Student: The target is Polymerase/histidinol phosphatase N-terminal domain-containing protein, from Archaea.

Target sequence: MKLDLHIHSNHSRDASGSPKDILRLCRMVGLDGFAITDHNAIEGSLEAFSAAKAEGAIVVRGVEVSSSEGHVLAFGVGELIPRGLTAAETIEKIHAAGGVCVAAHPKRFPSGVGLELAKTGKFDGIEVINSGSSRRSNRLARKVAEEKGFAVTAGSDAHALEQVGRAYTIVDTVGSEDDVIEAIRKGSTRAGGRSRTSVEGVRYSWETLVEWLRGDFRRL

Starting minibinder: MTKLERMIEIAKDLIGRLEYFMANPIDEEHPDDDYLESIFDMAELIKDAPYYPHYADILFEEYDKLVQ

Predicted structure:
Amino acid sequence: MKLDLHIHSNHSRDASGSPKDILRLCRMVGLDGFAITDHNAIEGSLEAFSAAKAEGAIVVRGVEVSSSEGHVLAFGVGELIPRGLTAAETIEKIHAAGGVCVAAHPKRFPSGVGLELAKTGKFDGIEVINSGSSRRSNRLARKVAEEKGFAVTAGSDAHALEQVGRAYTIVDTVGSEDDVIEAIRKGSTRAGGRSRTSVEGVRYSWETLVEWLRGDFRRL
Amino acid sequence: MTKLERMIEIAKDLIGRLEYFMANPIDEEHPDDDYLESIFDMAELIKDAPYYPHYADILFEEYDKLVQ
Repeated sequence: MKLDLHIHSNHSRDASGSPKDILRLCRMVGLDGFAITDHNAIEGSLEAFSAAKAEGAIVVRGVEVSSSEGHVLAFGVGELIPRGLTAAETIEKIHAAGGVCVAAHPKRFPSGVGLELAKTGKFDGIEVINSGSSRRSNRLARKVAEEKGFAVTAGSDAHALEQVGRAYTIVDTVGSEDDVIEAIRKGSTRAGGRSRTSVEGVRYSWETLVEWLRGDFRRL
Repeated sequence: MTKLERMIEIAKDLIGRLEYFMANPIDEEHPDDDYLESIFDMAELIKDAPYYPHYADILFEEYDKLVQ
């Protein structure tokens, strides 16, 4: 079964897809489930989770937490994890909430925690394919996971609906969120999908800078 | 020059460099891969600077490396 475990909804400032549209799109793009992992927000994730039974999708609750050292993915949490803590403190909070934590795109600078902290932190897994990251960055993350025997995850890091499902976590049998969480804990997941191409990276960074010059830079 | 003014000049320069590669695409194994990755990182630093004020200082350091 294929689950995209890294999607941003319109509850993230930099993303446009509604939780409803992501939920409807899931089956159309060949996914069996997904996690909405908005920046420091859980409302989109909880909305999709509550609606999941009606659409026949496996939805995992999630959030991308901004720690002081980089982004951490939390899965299986029903409450917001405080931002701005150290990675170690963030991991402890996620575990105390009954969730699992994954080092999000750890090689990606400056948003990733870095490969050294991904190795030494008490993460449950490492994101080894992020479709917003280069092939090289994803390859280095996978190397860490293989060397340390860490569980792996993958996700599109989608900020628009057309990006959903570009990468996905593979789990053999899933009936619920709990099965996905347990697969991460056991290290029984696989990663599939693709990395960001150089063409996509150039376009994304160009759009980012153009939008920043239009208006957002004044919020420094 | 203010930090914001310097960031604007960097953003304009990076846009020009990105437009070159929009017209001249390369694959991921090209020798310019590390150069493009550096530009992508600086774009993220600019985007996130409203949330992390020290990112401007990191950006200036990385940009100085790029243009050396």

All structures and effects of sequence changes here come from computational prediction, not measurement.

Binder Glu44 hydrogen-bonds to target Tyr204. Might the p.Glu44Tyr variant be expected to bind more poorly?

Tutor: No; predicted binding is similar. The tyrosine rests against target Arg108 and Tyr204, perhaps making up for the lost hydrogen bond. The starting design remains our reference, which changes only when a variant ranks better.

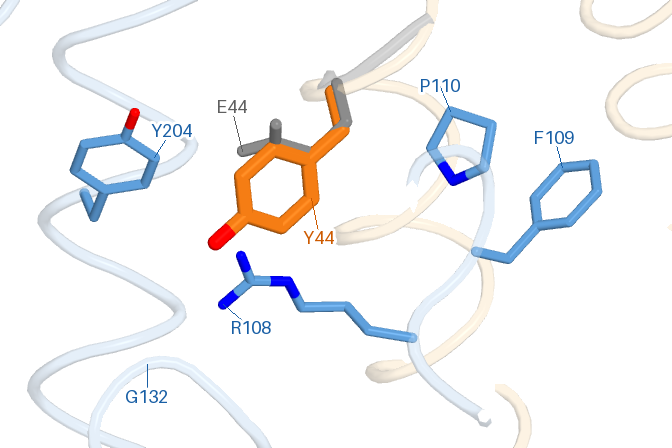
The p.Glu44Tyr substitution, with the old side chain gray, the new one orange, and target residues including Arg108 and Tyr204 blue. Throughout, dashed lines are the polar contacts of just the one model drawn; the text goes by what most predictions agree on, which may be fewer bonds.

Student: Binder Tyr55 lies against target Pro110. With p.Tyr55Phe, does the binder become less sticky?

Tutor: No, it is modelled as equally sticky. Phenylalanine keeps that contact, suggesting that the hydroxyl adds little.

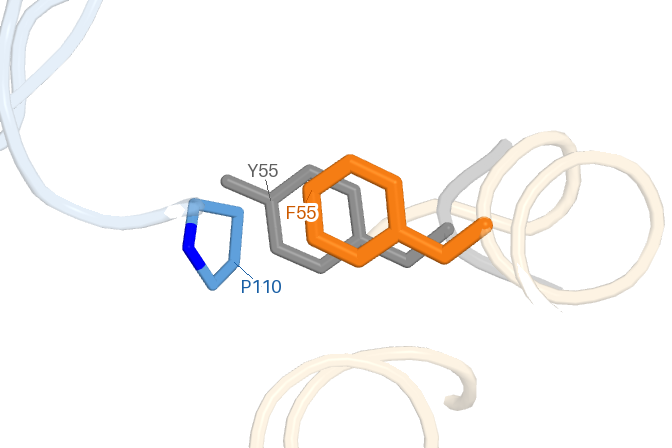
The p.Tyr55Phe substitution beside target Pro110.

Student: Binder Asp33, in helix 2, only grazes target Ser198. Can the p.Asp33Phe variant out-bind the reference?

Tutor: Yes, it is predicted to, and it becomes the reference. The ring meets target Arg136 and Ser198, while binder loop residues Ile26 and Glu28 gain hydrogen bonds to the target. Either the added packing or the removal of a charge could be responsible.

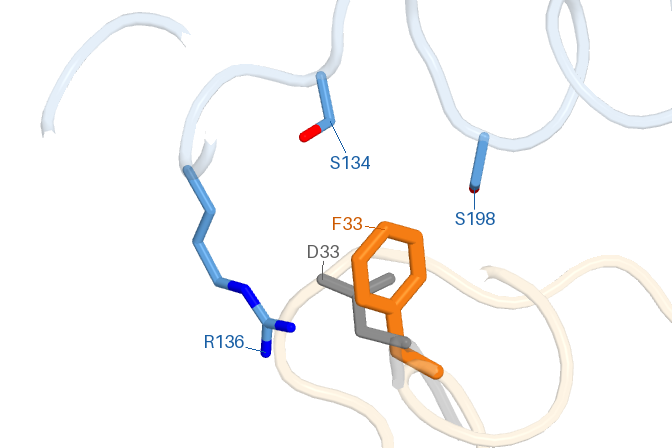
The p.Asp33Phe substitution with target Ser134, Arg136 and Ser198.

Student: Binder Leu45 sits against target Phe109 and Pro110. Does p.Leu45Asp strengthen the binder's hold?

Tutor: No, predicted binding gets far weaker. Aspartate still touches Pro110 but loses Phe109. Placing a charge against this nonpolar target loop probably costs hydration without supplying a partner.

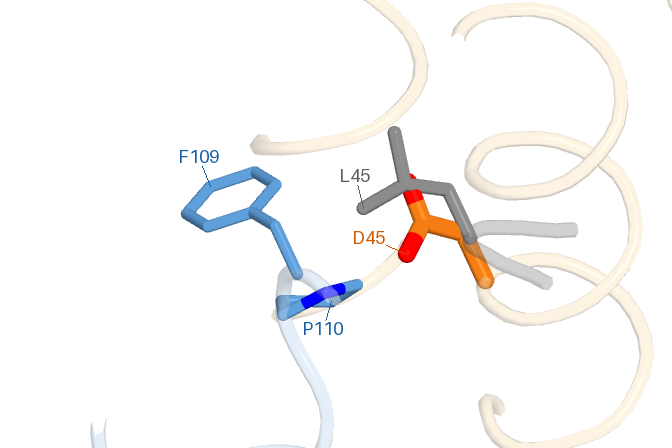
The p.Leu45Asp substitution with target Phe109 and Pro110.

Student: Binder Leu36 touches target Val202. Can you tell me whether p.Leu36Tyr improves or worsens binding?

Tutor: It worsens predicted binding. Tyrosine finds no stable target contact, binder Phe33 loses target Arg136, and binder Ile26 loses its backbone hydrogen bond to target Ser198. The larger side chain may fit poorly and shift its neighbours.

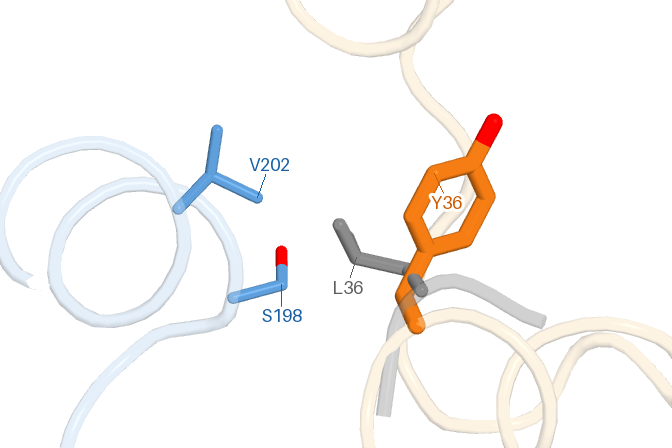
The p.Leu36Tyr substitution with target Ser198 and Val202.

Student: Binder Ile46 nestles against target Leu209 and Trp212. Does p.Ile46Gln reduce affinity?

Tutor: No, computed affinity seems steady. Glutamine keeps both contacts and adds a backbone hydrogen bond to Trp212. Its methylene groups may provide enough nonpolar surface.

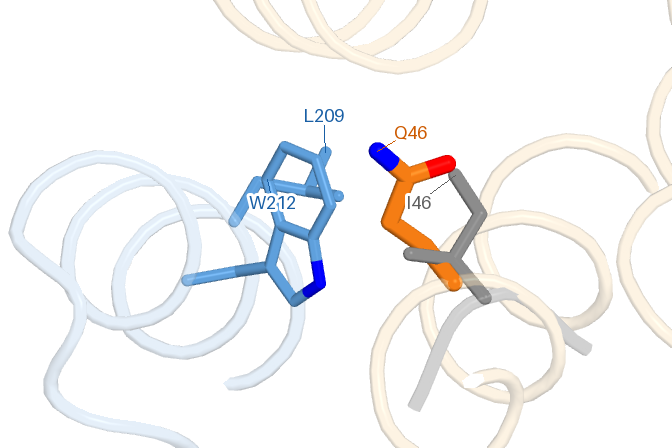
The p.Ile46Gln substitution with target Leu209 and Trp212.

Student: In helix 1, binder Phe21 contacts target Val202. Might the p.Phe21Tyr variant be expected to bind more poorly?

Tutor: No; similar binding is expected. The ring still meets Val202, so the added hydroxyl appears to be accommodated without benefit.

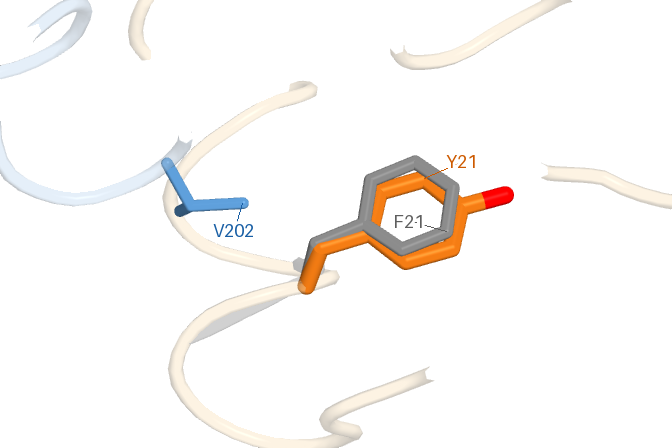
The p.Phe21Tyr substitution beside target Val202.

Student: Binder Tyr51 leans on target Arg13 and hydrogen-bonds to it. With p.Tyr51Arg, does the binder become less sticky?

Tutor: No, it is predicted to be about as sticky. Those interactions give way to a positive charge near Arg13, which looks unfavorable, so the contacts don't explain the tie.

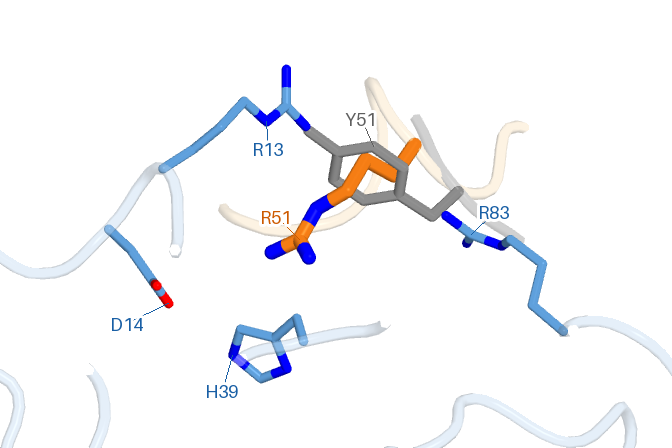
The p.Tyr51Arg substitution with target Arg13, Asp14, His39 and Arg83.

Student: Binder Leu18 fits against target Val202, Ser205 and Trp206. Can the p.Leu18Met variant out-bind the reference?

Tutor: No, the prediction is a tie. Methionine reaches the same residues, probably because it is similarly sized and also nonpolar.

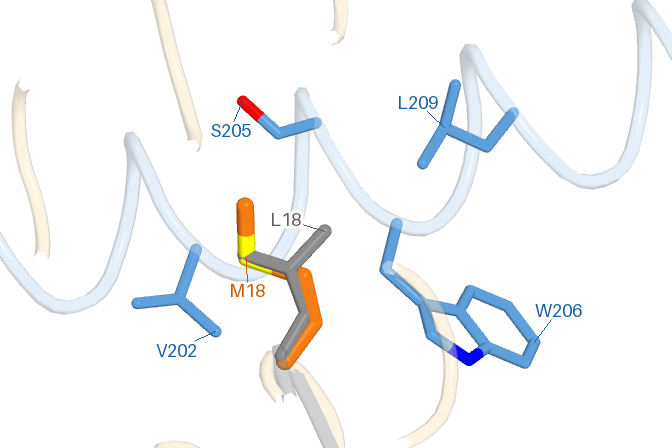
The p.Leu18Met substitution with target Val202, Ser205, Trp206 and Leu209.

Student: Binder Phe40 covers target Gly201, Val202 and Ser205. Does p.Phe40Gln strengthen the hold?

Tutor: No, modelled binding stays roughly where it was. Glutamine keeps Ser205 and hydrogen-bonds to the backbone of Gly201, which may offset the lost ring packing.

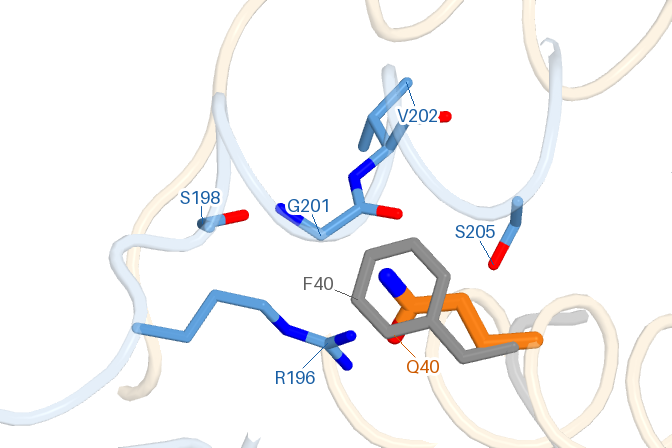
The p.Phe40Gln substitution with target Gly201, Val202 and Ser205.

Student: Binder Tyr55 still touches target Pro110. Now that the reference carries Phe33, does p.Tyr55Phe improve or worsen binding?

Tutor: Neither; the prediction again looks neutral. The Pro110 contact persists, so the ring alone seems sufficient in both backgrounds.

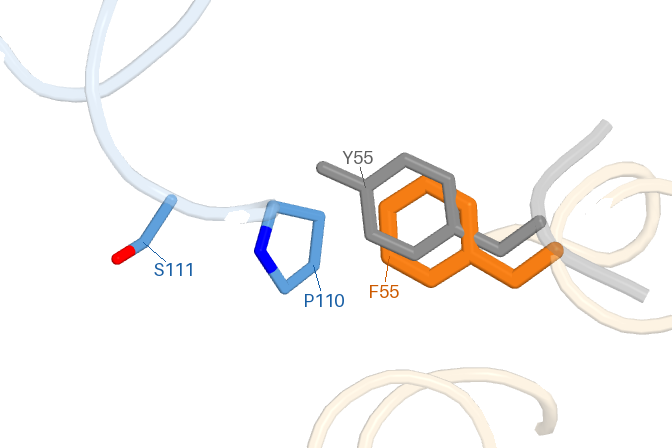
The p.Tyr55Phe substitution with target Pro110 and Ser111.

Student: Binder Glu37 hydrogen-bonds to target Ser134. Does p.Glu37Ala reduce affinity?

Tutor: No, predicted affinity seems steady. Alanine makes no lasting target contact, and binder Ile26 and Phe33 let go of target Ser198. These interactions may contribute little overall.

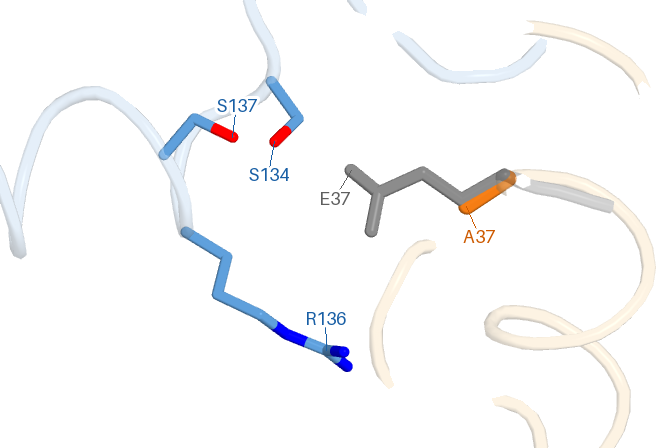
The p.Glu37Ala substitution with target Ser134, Arg136 and Ser137.

Student: Binder Met22 rests on target Val202 and Trp206. Might the p.Met22Leu variant be expected to bind more poorly?

Tutor: No; binding is expected to be similar. Leucine retains both and also reaches target Arg203. Either nonpolar side chain appears to serve.

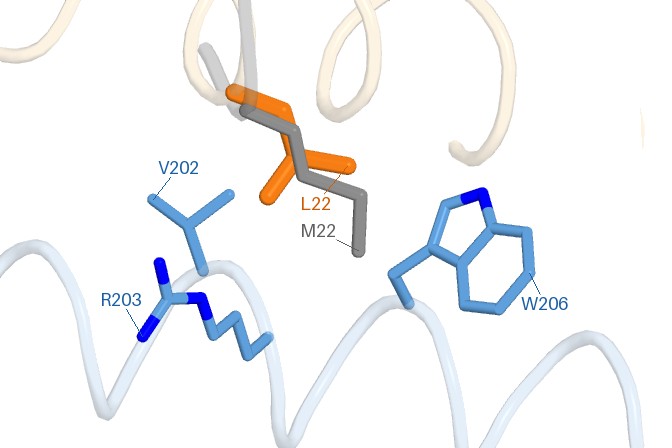
The p.Met22Leu substitution with target Val202, Arg203 and Trp206.

Student: Back to binder Leu45, against target Phe109 and Pro110. With p.Leu45Met, does the binder become less sticky?

Tutor: No, it is predicted to become stickier, and this variant is the new reference. Methionine keeps the same partners, while other contacts appear, including binder Leu4 with target Leu220. Its flexible, nonpolar chain may mould better to the loop, which would also fit aspartate's poor result.

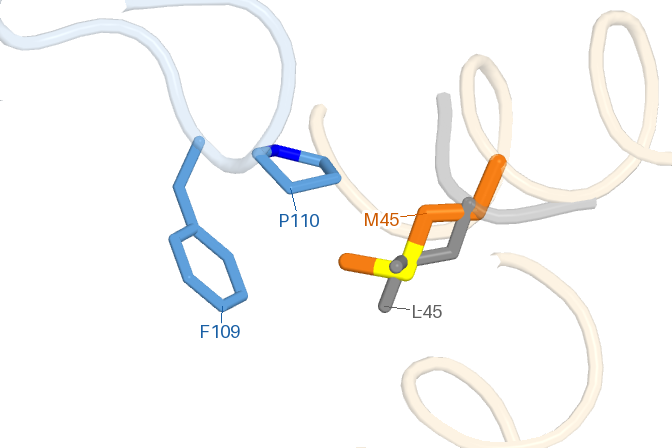
The p.Leu45Met substitution with target Phe109 and Pro110.

Student: Binder Phe33 now touches target Ser134, Arg136 and Ser198. Can the p.Phe33Asn variant out-bind the reference?

Tutor: No, it ties in the prediction, so Phe33 stays. Asparagine hydrogen-bonds to target Ser198, as does binder Glu28. The ring thus seems dispensable here, and the earlier gain may owe more to removing aspartate's charge.

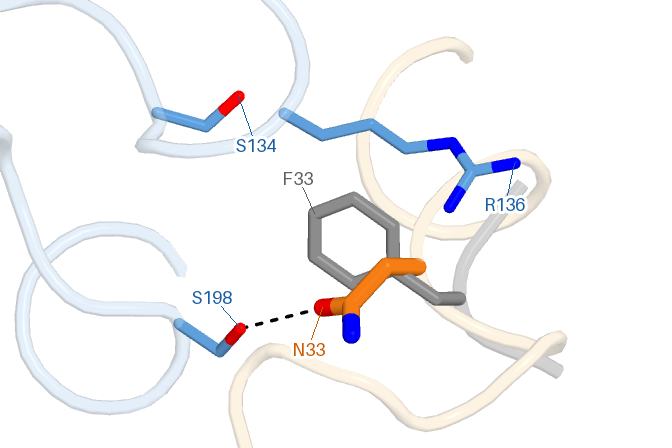
The p.Phe33Asn substitution with target Ser134, Arg136 and Ser198.

Student: Binder Ala11 sits against target Trp212 and Leu213. Does p.Ala11His strengthen the hold?

Tutor: No, modelled binding gets weaker. Histidine meets target Leu209 and Phe217 instead, and binder Leu4, Met7 and Ile8 all lose target Trp212. Alanine's small size probably leaves room for that tryptophan to settle against helix 1.

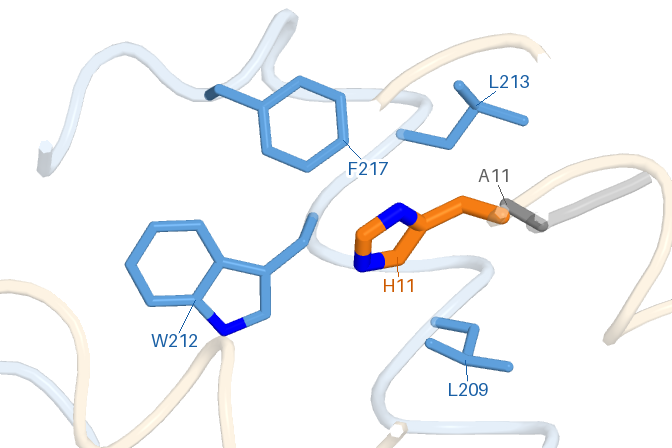
The p.Ala11His substitution with target Leu209, Trp212, Leu213 and Phe217.

Student: Binder Ile46 still contacts target Leu209 and Trp212. Can you tell me whether p.Ile46His improves or worsens binding?

Tutor: Neither; the computed effect looks neutral. Like glutamine, histidine keeps both contacts and adds a backbone hydrogen bond to Trp212. The position seems to accept polar side chains that preserve the packing.

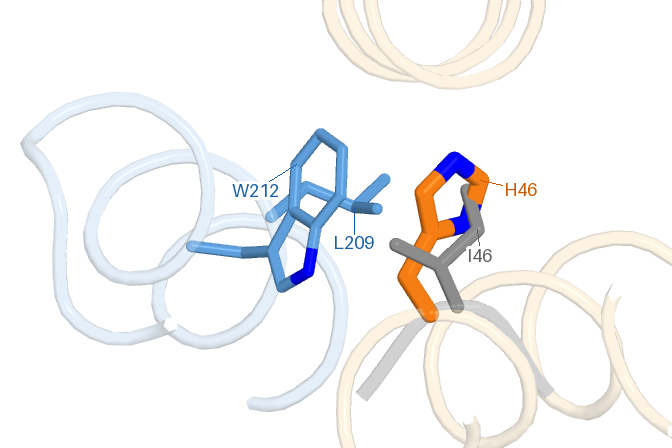
The p.Ile46His substitution with target Leu209 and Trp212.

Student: Which design ranks best overall?

Tutor: The one carrying p.Asp33Phe and p.Leu45Met. It ranks far above the start, with a confidently predicted interface.

Final sequence: MTKLERMIEIAKDLIGRLEYFMANPIDEEHPDFDYLESIFDMAEMIKDAPYYPHYADILFEEYDKLVQ

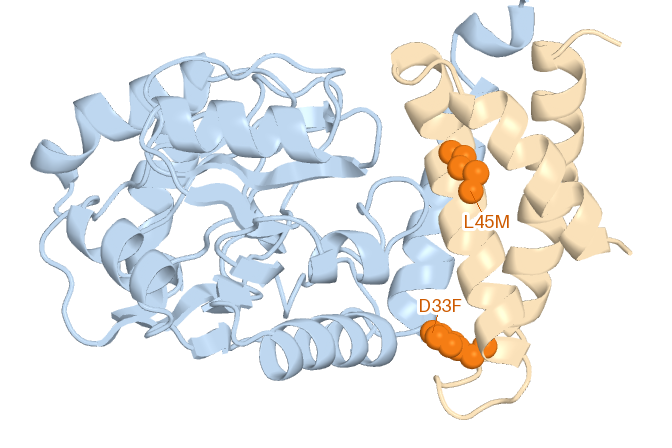
The final complex, with the target pale blue, the binder pale orange, and binder Phe33 and Met45 as orange spheres.

Student: What does this target want from a binder?

Tutor: The predictions favor nonpolar coverage of the target helix from Val202 to Leu213, and of the target loop at Phe109 and Pro110. Against that helix, they favor small alanine over histidine at binder position 11, and leucine over tyrosine at 36. Binder positions 18 and 22 take leucine or methionine, and 21 takes phenylalanine or tyrosine. Binder Leu4, Met7, Ile8, Leu14 and Ile15 extend this surface, though no variant tests them.

Against the loop, they favor methionine over leucine at binder position 45, with either tyrosine or phenylalanine at 55. Near target Ser198, binder position 33 seems to suit an uncharged residue, whether phenylalanine or asparagine. Binder positions 37, 40, 44, 46 and 51 tolerate the substitutions tried, and a new hydrogen bond does not reliably bring a gain. The predictions argue against extra bulk at 11 and 36, aspartate at 33 and, above all, aspartate at 45.